# Mutations in an antibody Fv designed against a DUF4031 domain-containing protein

## Target and site

The target was a DUF4031 domain-containing protein from Pseudomonadota, and the sequence used may be one domain of it. The site was a largely basic and aromatic surface formed by strands, loops and helices. All structures were computed, and every verdict on binding is a prediction drawn from the modelled interface, not a measurement.

Target sequence: MTVYVDNEQIQWRGKLWCHMVADTLPELHEFAQKLGLRRSWFQDHGQYWHYDITVSKRNMALALGAVPGDKRTIVTCAKKLKEEN

Starting Fv: VH: DVQLQESGPSLVKPSQTLSLTCSVTGDSISDGYWSWIRKFPGNRLEYMGYVWGDGTAYYNPSLKSRISITRDTSKNQYYLDLNSVTTEDTATYYCANETFEYWGQGTLVTVSA VL: DIVLTQSPATLSVTPGNSVSLSCRASQSVEKKLHWYQQKSHESPRLLIKYAKKLVSGIPSRFSGSGSGTDFTLSINSVETEDFGMYFCQQSYSDLDTFGGGTKLEIK

Predicted starting complex, target first:
């Protein structure tokens, strides 16, 4: 029931990026759709499944009810998303 | 389905500006970034650069002084301008989306006197 | 620039046999290495993304492996429609780069 965002602000391709995860994959994709995220920003090629989101989309996510997540929460959720899907 | 299509002249004289349009259907160019790639005779591919929907652009350093990539979100089009061309700019030019999953058909541009 | 070196430059194969194509990066690109097929007079076609993830609609006889600097595209039981050029591409740096290609041709 909870969507988490970090604040890593990693520079890539002219933007600053953060990570977004959720408790379940359906919740994550549904929330991403509400944000207007491109599905290609979903990263499922490693151990940590997540969306990469720009800082502007992070701000929108917080306004829509996402919660700031610490590194442990982000990593735990991202691994669980892969393991359960 | 997403479709991209290049348009523009097939023949350009040396020292002129090469100008191409990419028309996008099935997706909005307002988000993400949109690319130009070219293929030289001999099958060498070169990434030229991209533009984000908000106008932020990146250019291959080898082209930086000659290239401009812009967009018009109301027409769902983005553009390539390459100044001061030489015969070494003869290539097939492609537009592509950010994942390179969708490419235009390519347009051959010949630079010749 | 990250240089991608593909080998061999040309690979001749009889349909039904299997082949492997190599791509080596000048520095680690982690798993951000992608594979394309390009036939004469066509646009590149994405086959494999992130080293090993098969793109939807691509036949399962294509597979990818590797991480870091050494990557392989494998085609199990080559079919006649598989002949053409194959390119690797990295998206690790801000500047995408492509390998020089491997031509797969009928023996």

Numbering is sequential along each chain. Binder residues are marked VH or VL, and all others belong to the target.

In the starting model, VH faced Trp12, Arg13, Lys15, Trp17, Arg38, Ser40 and Trp41, while VL reached Arg13, Asp44 and His45. Each design was made from the incumbent, the best design so far, and compared with it.

## VH S28T

VH S28T left the ranking essentially unchanged and was not kept. In CDR-H1, serine and threonine alike only grazed Arg38, so the added methyl group apparently had little to engage.

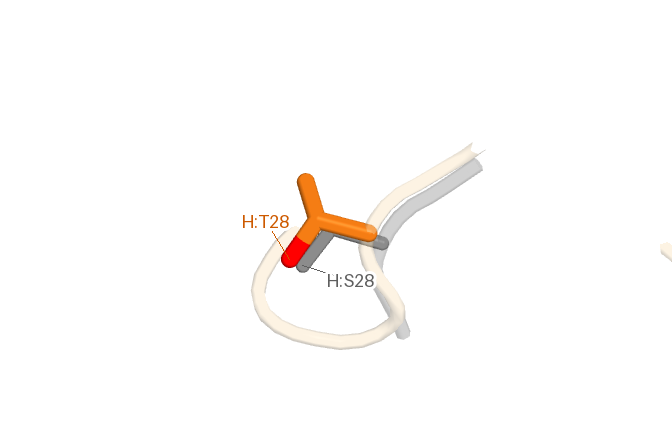
VH S28T, with the old side chain gray and the new one orange; target residues, blue in the close-ups, are too distant to appear here. Dashes in these pictures mark polar contacts in a single prediction; the discussion ignores those that don't recur across predictions.

## VH Y33F

With VH Y33F, the design ranked level with the incumbent, which stayed. The CDR-H1 ring still lay against Trp12 and Arg13, but removing the hydroxyl cost a hydrogen bond to Arg13. That bond therefore seemed dispensable.

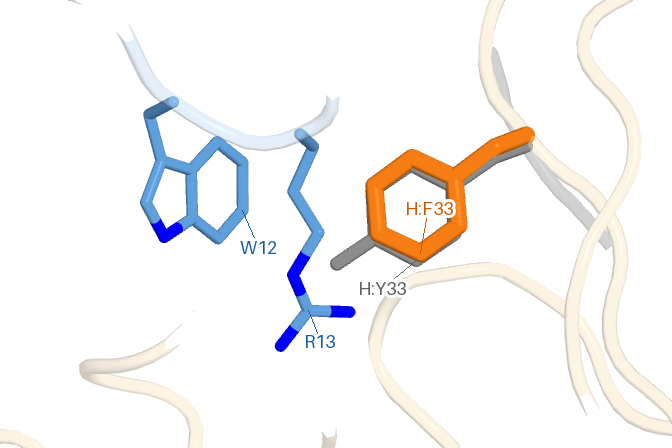
VH Y33F beside target Trp12 and Arg13.

## VL K32R

VL K32R made no appreciable difference to the modelled interface and was set aside. Neither lysine nor arginine at this CDR-L1 position held a steady contact with the target.

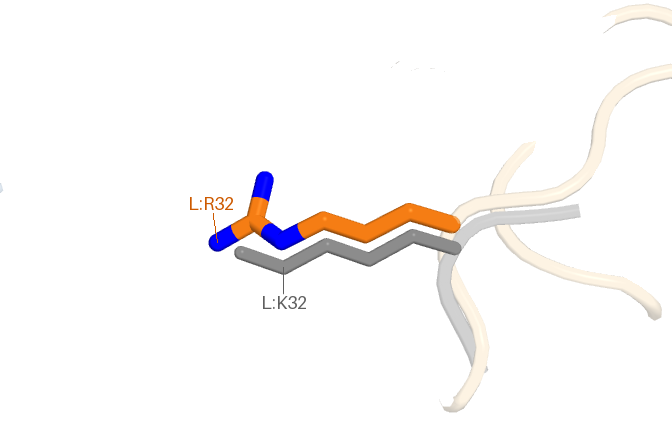
VL K32R, with no target residue near enough to draw.

## VH T56D/VL Y92K

The VH T56D/VL Y92K design ranked about the same and was not adopted. In CDR-H2, VH Thr56 had brushed Gly14 and Lys15, and aspartate formed a salt bridge with Lys15. In CDR-L3, VL Tyr92 had skimmed Trp12, and lysine hydrogen-bonded to it through its own backbone. These polar gains may have been offset by the cost of shedding water.

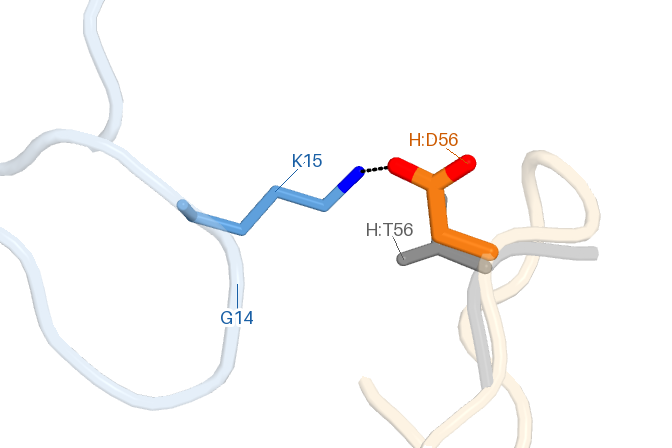
VH T56D beside target Gly14 and Lys15.

## VH Y33W/VL K32R

VH Y33W/VL K32R improved the modelled interface and became the incumbent. VH Trp33 gave up the tyrosine's hydrogen bond but extended the packing from Trp12 and Arg13 to Trp17. VL Arg32 now formed a salt bridge with Asp52, and VH Asp31 gained one with Lys57.

Because VL K32R alone had been neutral, the broader indole ring was the likelier source of the gain. However, tryptophan was not tested alone, and the mutations may have cooperated.

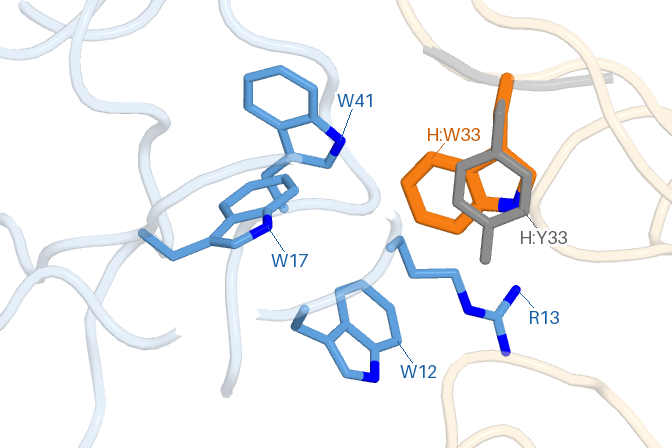
VH Y33W among target Trp12, Arg13, Trp17 and Trp41.

## VL Y50N/D96V

VL Y50N/D96V ranked far lower and was discarded. In the incumbent, VL Tyr50 in CDR-L2 rested on His45, and VL Asp96 in CDR-L3 formed a salt bridge with Arg13. The variant could not be placed reliably on the target, so its contacts were unknown. Loss of the ring, the charge or both could have been responsible.

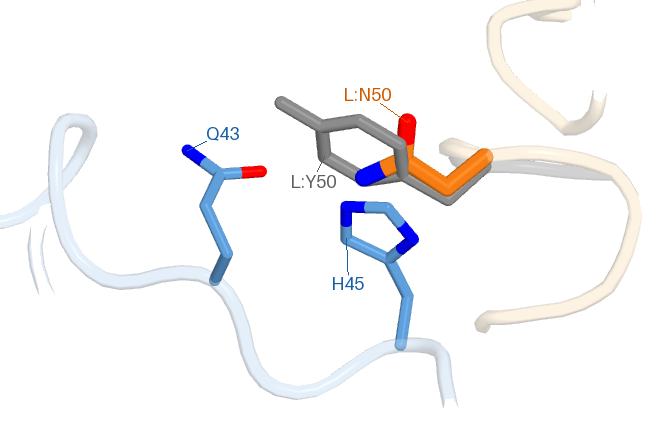
VL Y50N laid onto the incumbent's pose, near target Gln43 and His45.

## VH Y50L/D54N

The modelled interface deteriorated sharply with VH Y50L/D54N, which was rejected. No dependable pose emerged. In CDR-H2, VH Tyr50 had lain against Arg13 and hydrogen-bonded to its backbone, while VH Asp54 had paired with Lys15. Leucine lacks a hydroxyl and asparagine a charge, but their effects could not be separated.

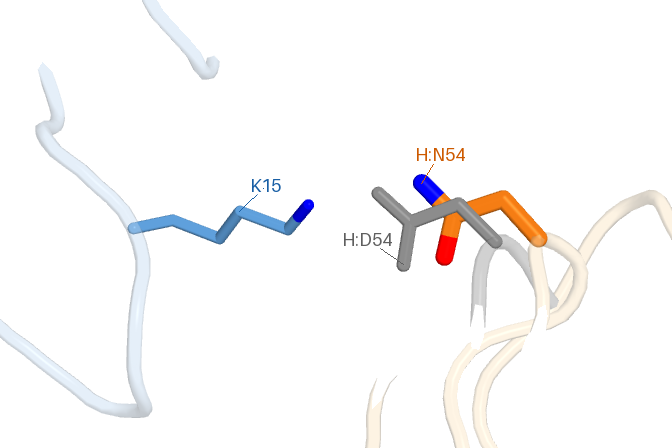
VH D54N laid onto the incumbent's pose, near target Lys15.

## VL D96W

VL D96W ranked far below the incumbent and was dropped. A bulky, neutral indole replaced the carboxylate that had paired with Arg13, and the model no longer settled on a credible complex. This single mutation suggested that the position needed negative charge, small size or both.

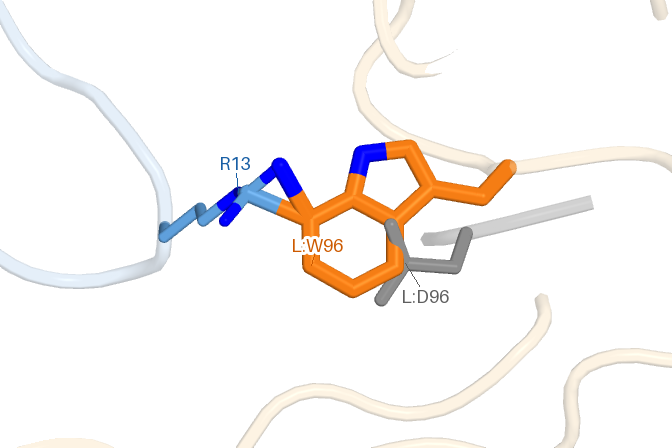
VL D96W beside target Arg13.

## VH W52Y

Under VH W52Y the modelled interface deteriorated, and the incumbent stood. In CDR-H2, tyrosine preserved the hydrogen bond to the Arg13 backbone and the packing against Lys15, but lost the tryptophan's contacts with Trp17 and Trp41. VH Trp33 also lost its packing against Arg13. The smaller ring seemed unable to span this aromatic patch.

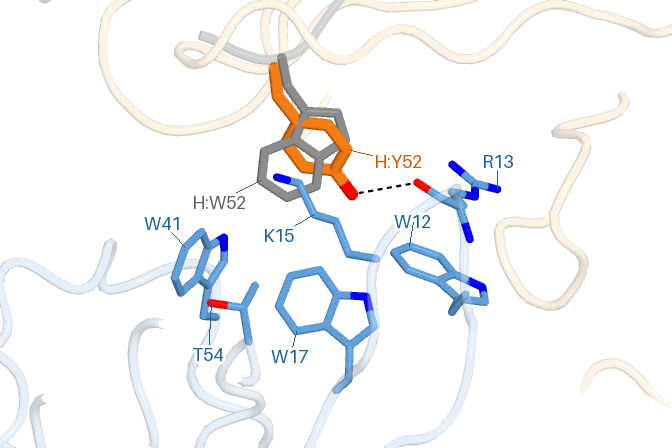
VH W52Y among target Trp12, Arg13, Lys15, Trp17, Trp41 and Thr54.

## VH E98N

VH E98N ranked lower and was not retained. From CDR-H3, the glutamate had formed a salt bridge with Arg38 and hydrogen bonds with Ser40 and Trp41. Asparagine, shorter and neutral, only grazed the latter pair, and VH Trp33 again lost its packing against Arg13. Both reach and charge probably mattered.

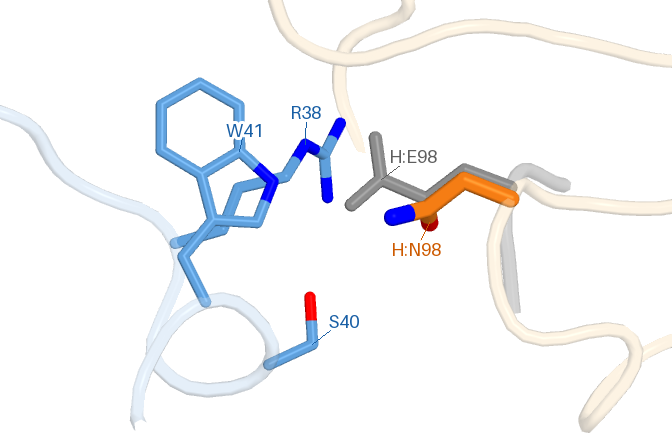
VH E98N beside target Arg38, Ser40 and Trp41.

## VH D31F

The VH D31F design also ranked lower, leaving the incumbent in place. This CDR-H1 residue kept its backbone hydrogen bond to Arg38 but lost the salt bridge with Lys57, and VH Trp52 no longer packed against Trp41. An acid appeared to suit these basic surroundings better than a hydrophobic ring.

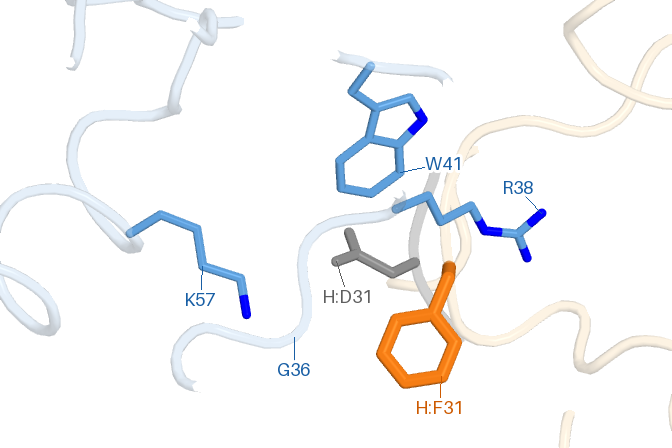
VH D31F near target Gly36, Arg38, Trp41 and Lys57.

## VH D54I/VL S91L

Combining VH D54I/VL S91L made the modelled interface deteriorate severely, and neither mutation was kept. The variant had no trustworthy pose. Isoleucine removed the charge partner of Lys15, while leucine added bulk in CDR-L3 where VL Ser91 had lightly touched Trp12 and Arg13. Both designs lacking VH Asp54 had fallen steeply, which suggested a role for its salt bridge, although each carried a second mutation.

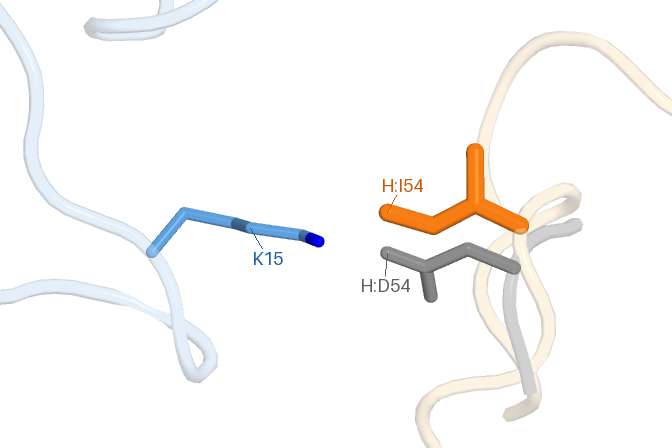
VH D54I laid onto the incumbent's pose, near target Lys15.

## VL S91D

VL S91D ranked higher and became the new incumbent. Where serine had made only glancing contact, aspartate packed against Trp12 and hydrogen-bonded to it through its own backbone. VL Arg32 also came to rest on Trp12, and VH Tyr50 gained a hydrogen bond to the Gly14 backbone. Although the acid lay near Arg13, it formed no salt bridge, so the benefit may have come from a closer fit around Trp12.

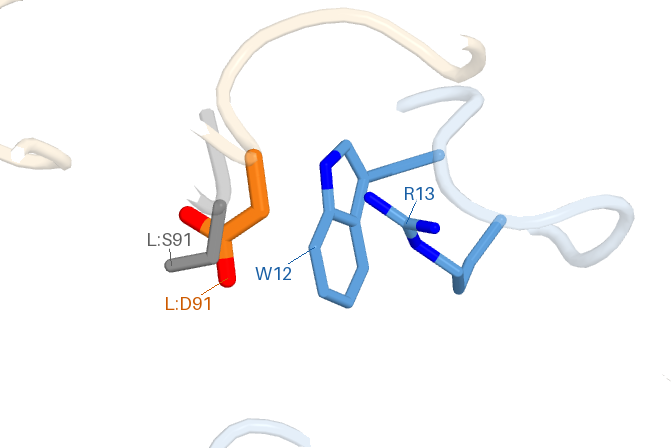
VL S91D beside target Trp12 and Arg13.

## VH W33L/VL D96Y

With VH W33L/VL D96Y, the modelled interface deteriorated, and the pair was rejected. VH Leu33 kept contact with Arg13 but lost Trp12 and Trp17. VL Tyr96 replaced the salt bridge to Arg13 with a hydrogen bond and packing.

VH Trp52 gained contact with Arg13, but VL Arg32 now sat close to that like charge. VH Glu98 lost its hold on Arg38, and VH Tyr50 its bond to Gly14. Reduced aromatic coverage and poorer charge balance may both have contributed.

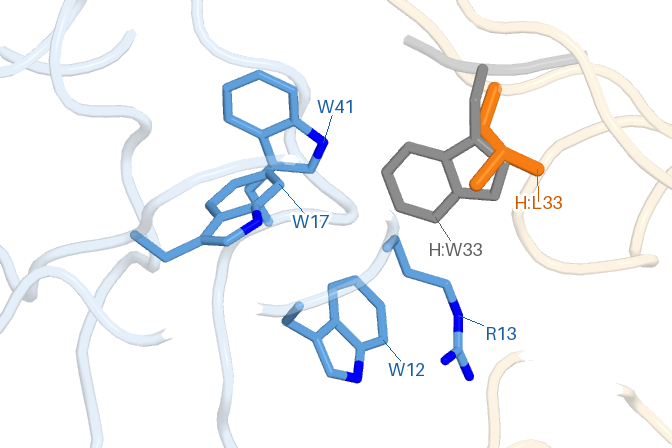
VH W33L among target Trp12, Arg13, Trp17 and Trp41.

## VL Y50T/D94G

VL Y50T/D94G ranked much lower and was discarded. VL Thr50 still touched His45 but lacked the hydrogen bond that tyrosine made to Gln43 in the incumbent. In CDR-L3, VL Asp94 had hydrogen-bonded to the Arg13 backbone, whereas glycine made no lasting contact. The pose shifted, and VL Ser93 lost its backbone bond to Arg13. Glycine may have loosened the loop, but neither mutation was isolated.

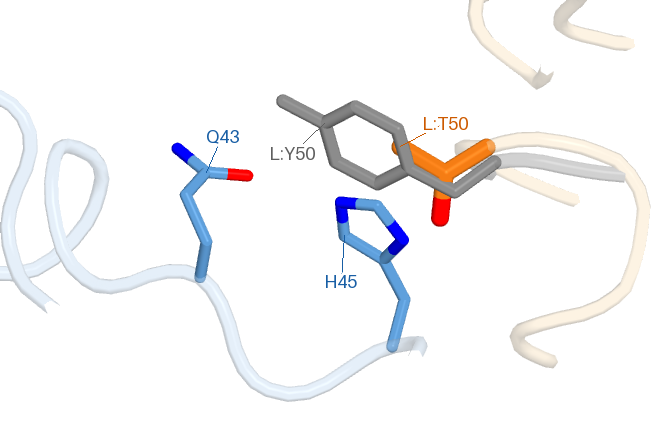
VL Y50T beside target Gln43 and His45.

## VH T99H/VL S93T

The modelled interface improved with VH T99H/VL S93T, and both mutations were carried forward. In CDR-H3, VH Thr99 had grazed Ser40, and histidine brushed Trp12 as well. In CDR-L3, VL Thr93 kept the serine's backbone hydrogen bond to Arg13. Elsewhere, VL Lys53 gained a hydrogen bond to the Asp44 backbone. These small changes did not clearly explain the gain or assign it to either mutation.

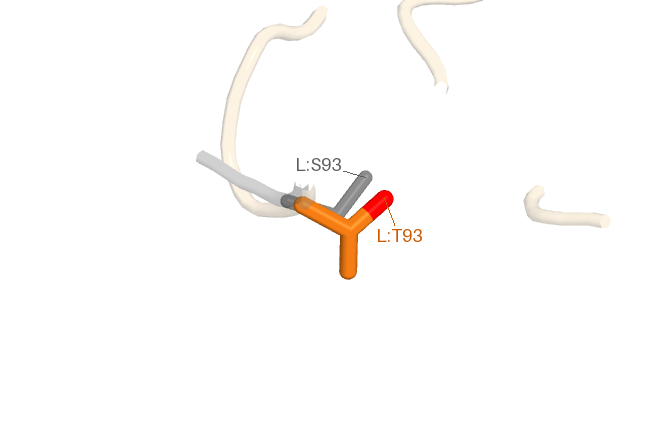
VL S93T, with no target residue near enough to draw.

## VH W52Q/VL K53R

VH W52Q/VL K53R ranked far lower, and the incumbent remained. The complex could not be modelled with confidence. Glutamine removed the indole that had spanned Lys15, Trp17 and Trp41, while arginine replaced a CDR-L2 lysine that had engaged Asp44 and His45. The decline with VH W52Y made the lost tryptophan a likely cause, although the arginine could also have contributed.

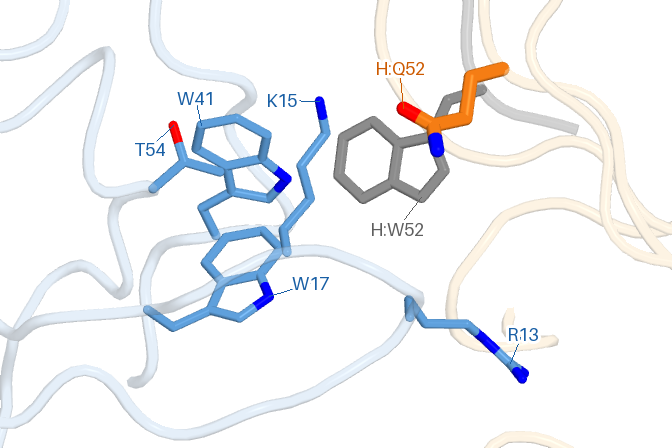
VH W52Q among target Arg13, Lys15, Trp17, Trp41 and Thr54.

## The best design

The best design carried VH Y33W/T99H and VL K32R/S91D/S93T. It ranked far higher than the start, and its predicted interface was moderately confident.

Final Fv: VH: DVQLQESGPSLVKPSQTLSLTCSVTGDSISDGWWSWIRKFPGNRLEYMGYVWGDGTAYYNPSLKSRISITRDTSKNQYYLDLNSVTTEDTATYYCANEHFEYWGQGTLVTVSA VL: DIVLTQSPATLSVTPGNSVSLSCRASQSVEKRLHWYQQKSHESPRLLIKYAKKLVSGIPSRFSGSGSGTDFTLSINSVETEDFGMYFCQQDYTDLDTFGGGTKLEIK

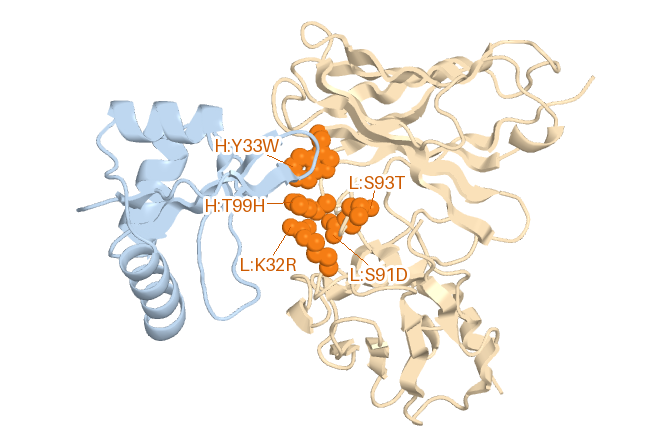
The final complex, with the target pale blue, the binder pale orange and the side chains that differ from the start shown as orange spheres.

## What the predictions favored

The predictions favored a binder that surrounded Arg13. VL Asp94 and Asp96 paired with its charge, VH Trp33 and Tyr50 packed against it, and VH Tyr50, VH Trp52 and VL Thr93 supplied hydrogen bonds.

The target's tryptophans were best met by broad aromatic side chains, with VH Trp33 covering Trp12 and Trp17, and VH Trp52 covering Trp17 and Trp41. VL Asp91 and Arg32 added packing around Trp12, while VL Tyr50 and Lys53 engaged the Asp44–His45 loop.

The other basic residues were matched by acids: VH Asp54 for Lys15, VH Asp31 for Lys57, and VH Asp27 and Glu98 for Arg38, with the glutamate also reaching Ser40 and Trp41.

The predictions argued against shrinking VH Trp52 or neutralizing VH Asp31, VH Glu98 or VL Asp96. Evidence for keeping VH Trp33, Tyr50 and Asp54, and VL Tyr50 and Asp94, rested on paired mutations and was less certain. Added polar contacts, such as a further salt bridge to Lys15, did not by themselves ensure a higher rank.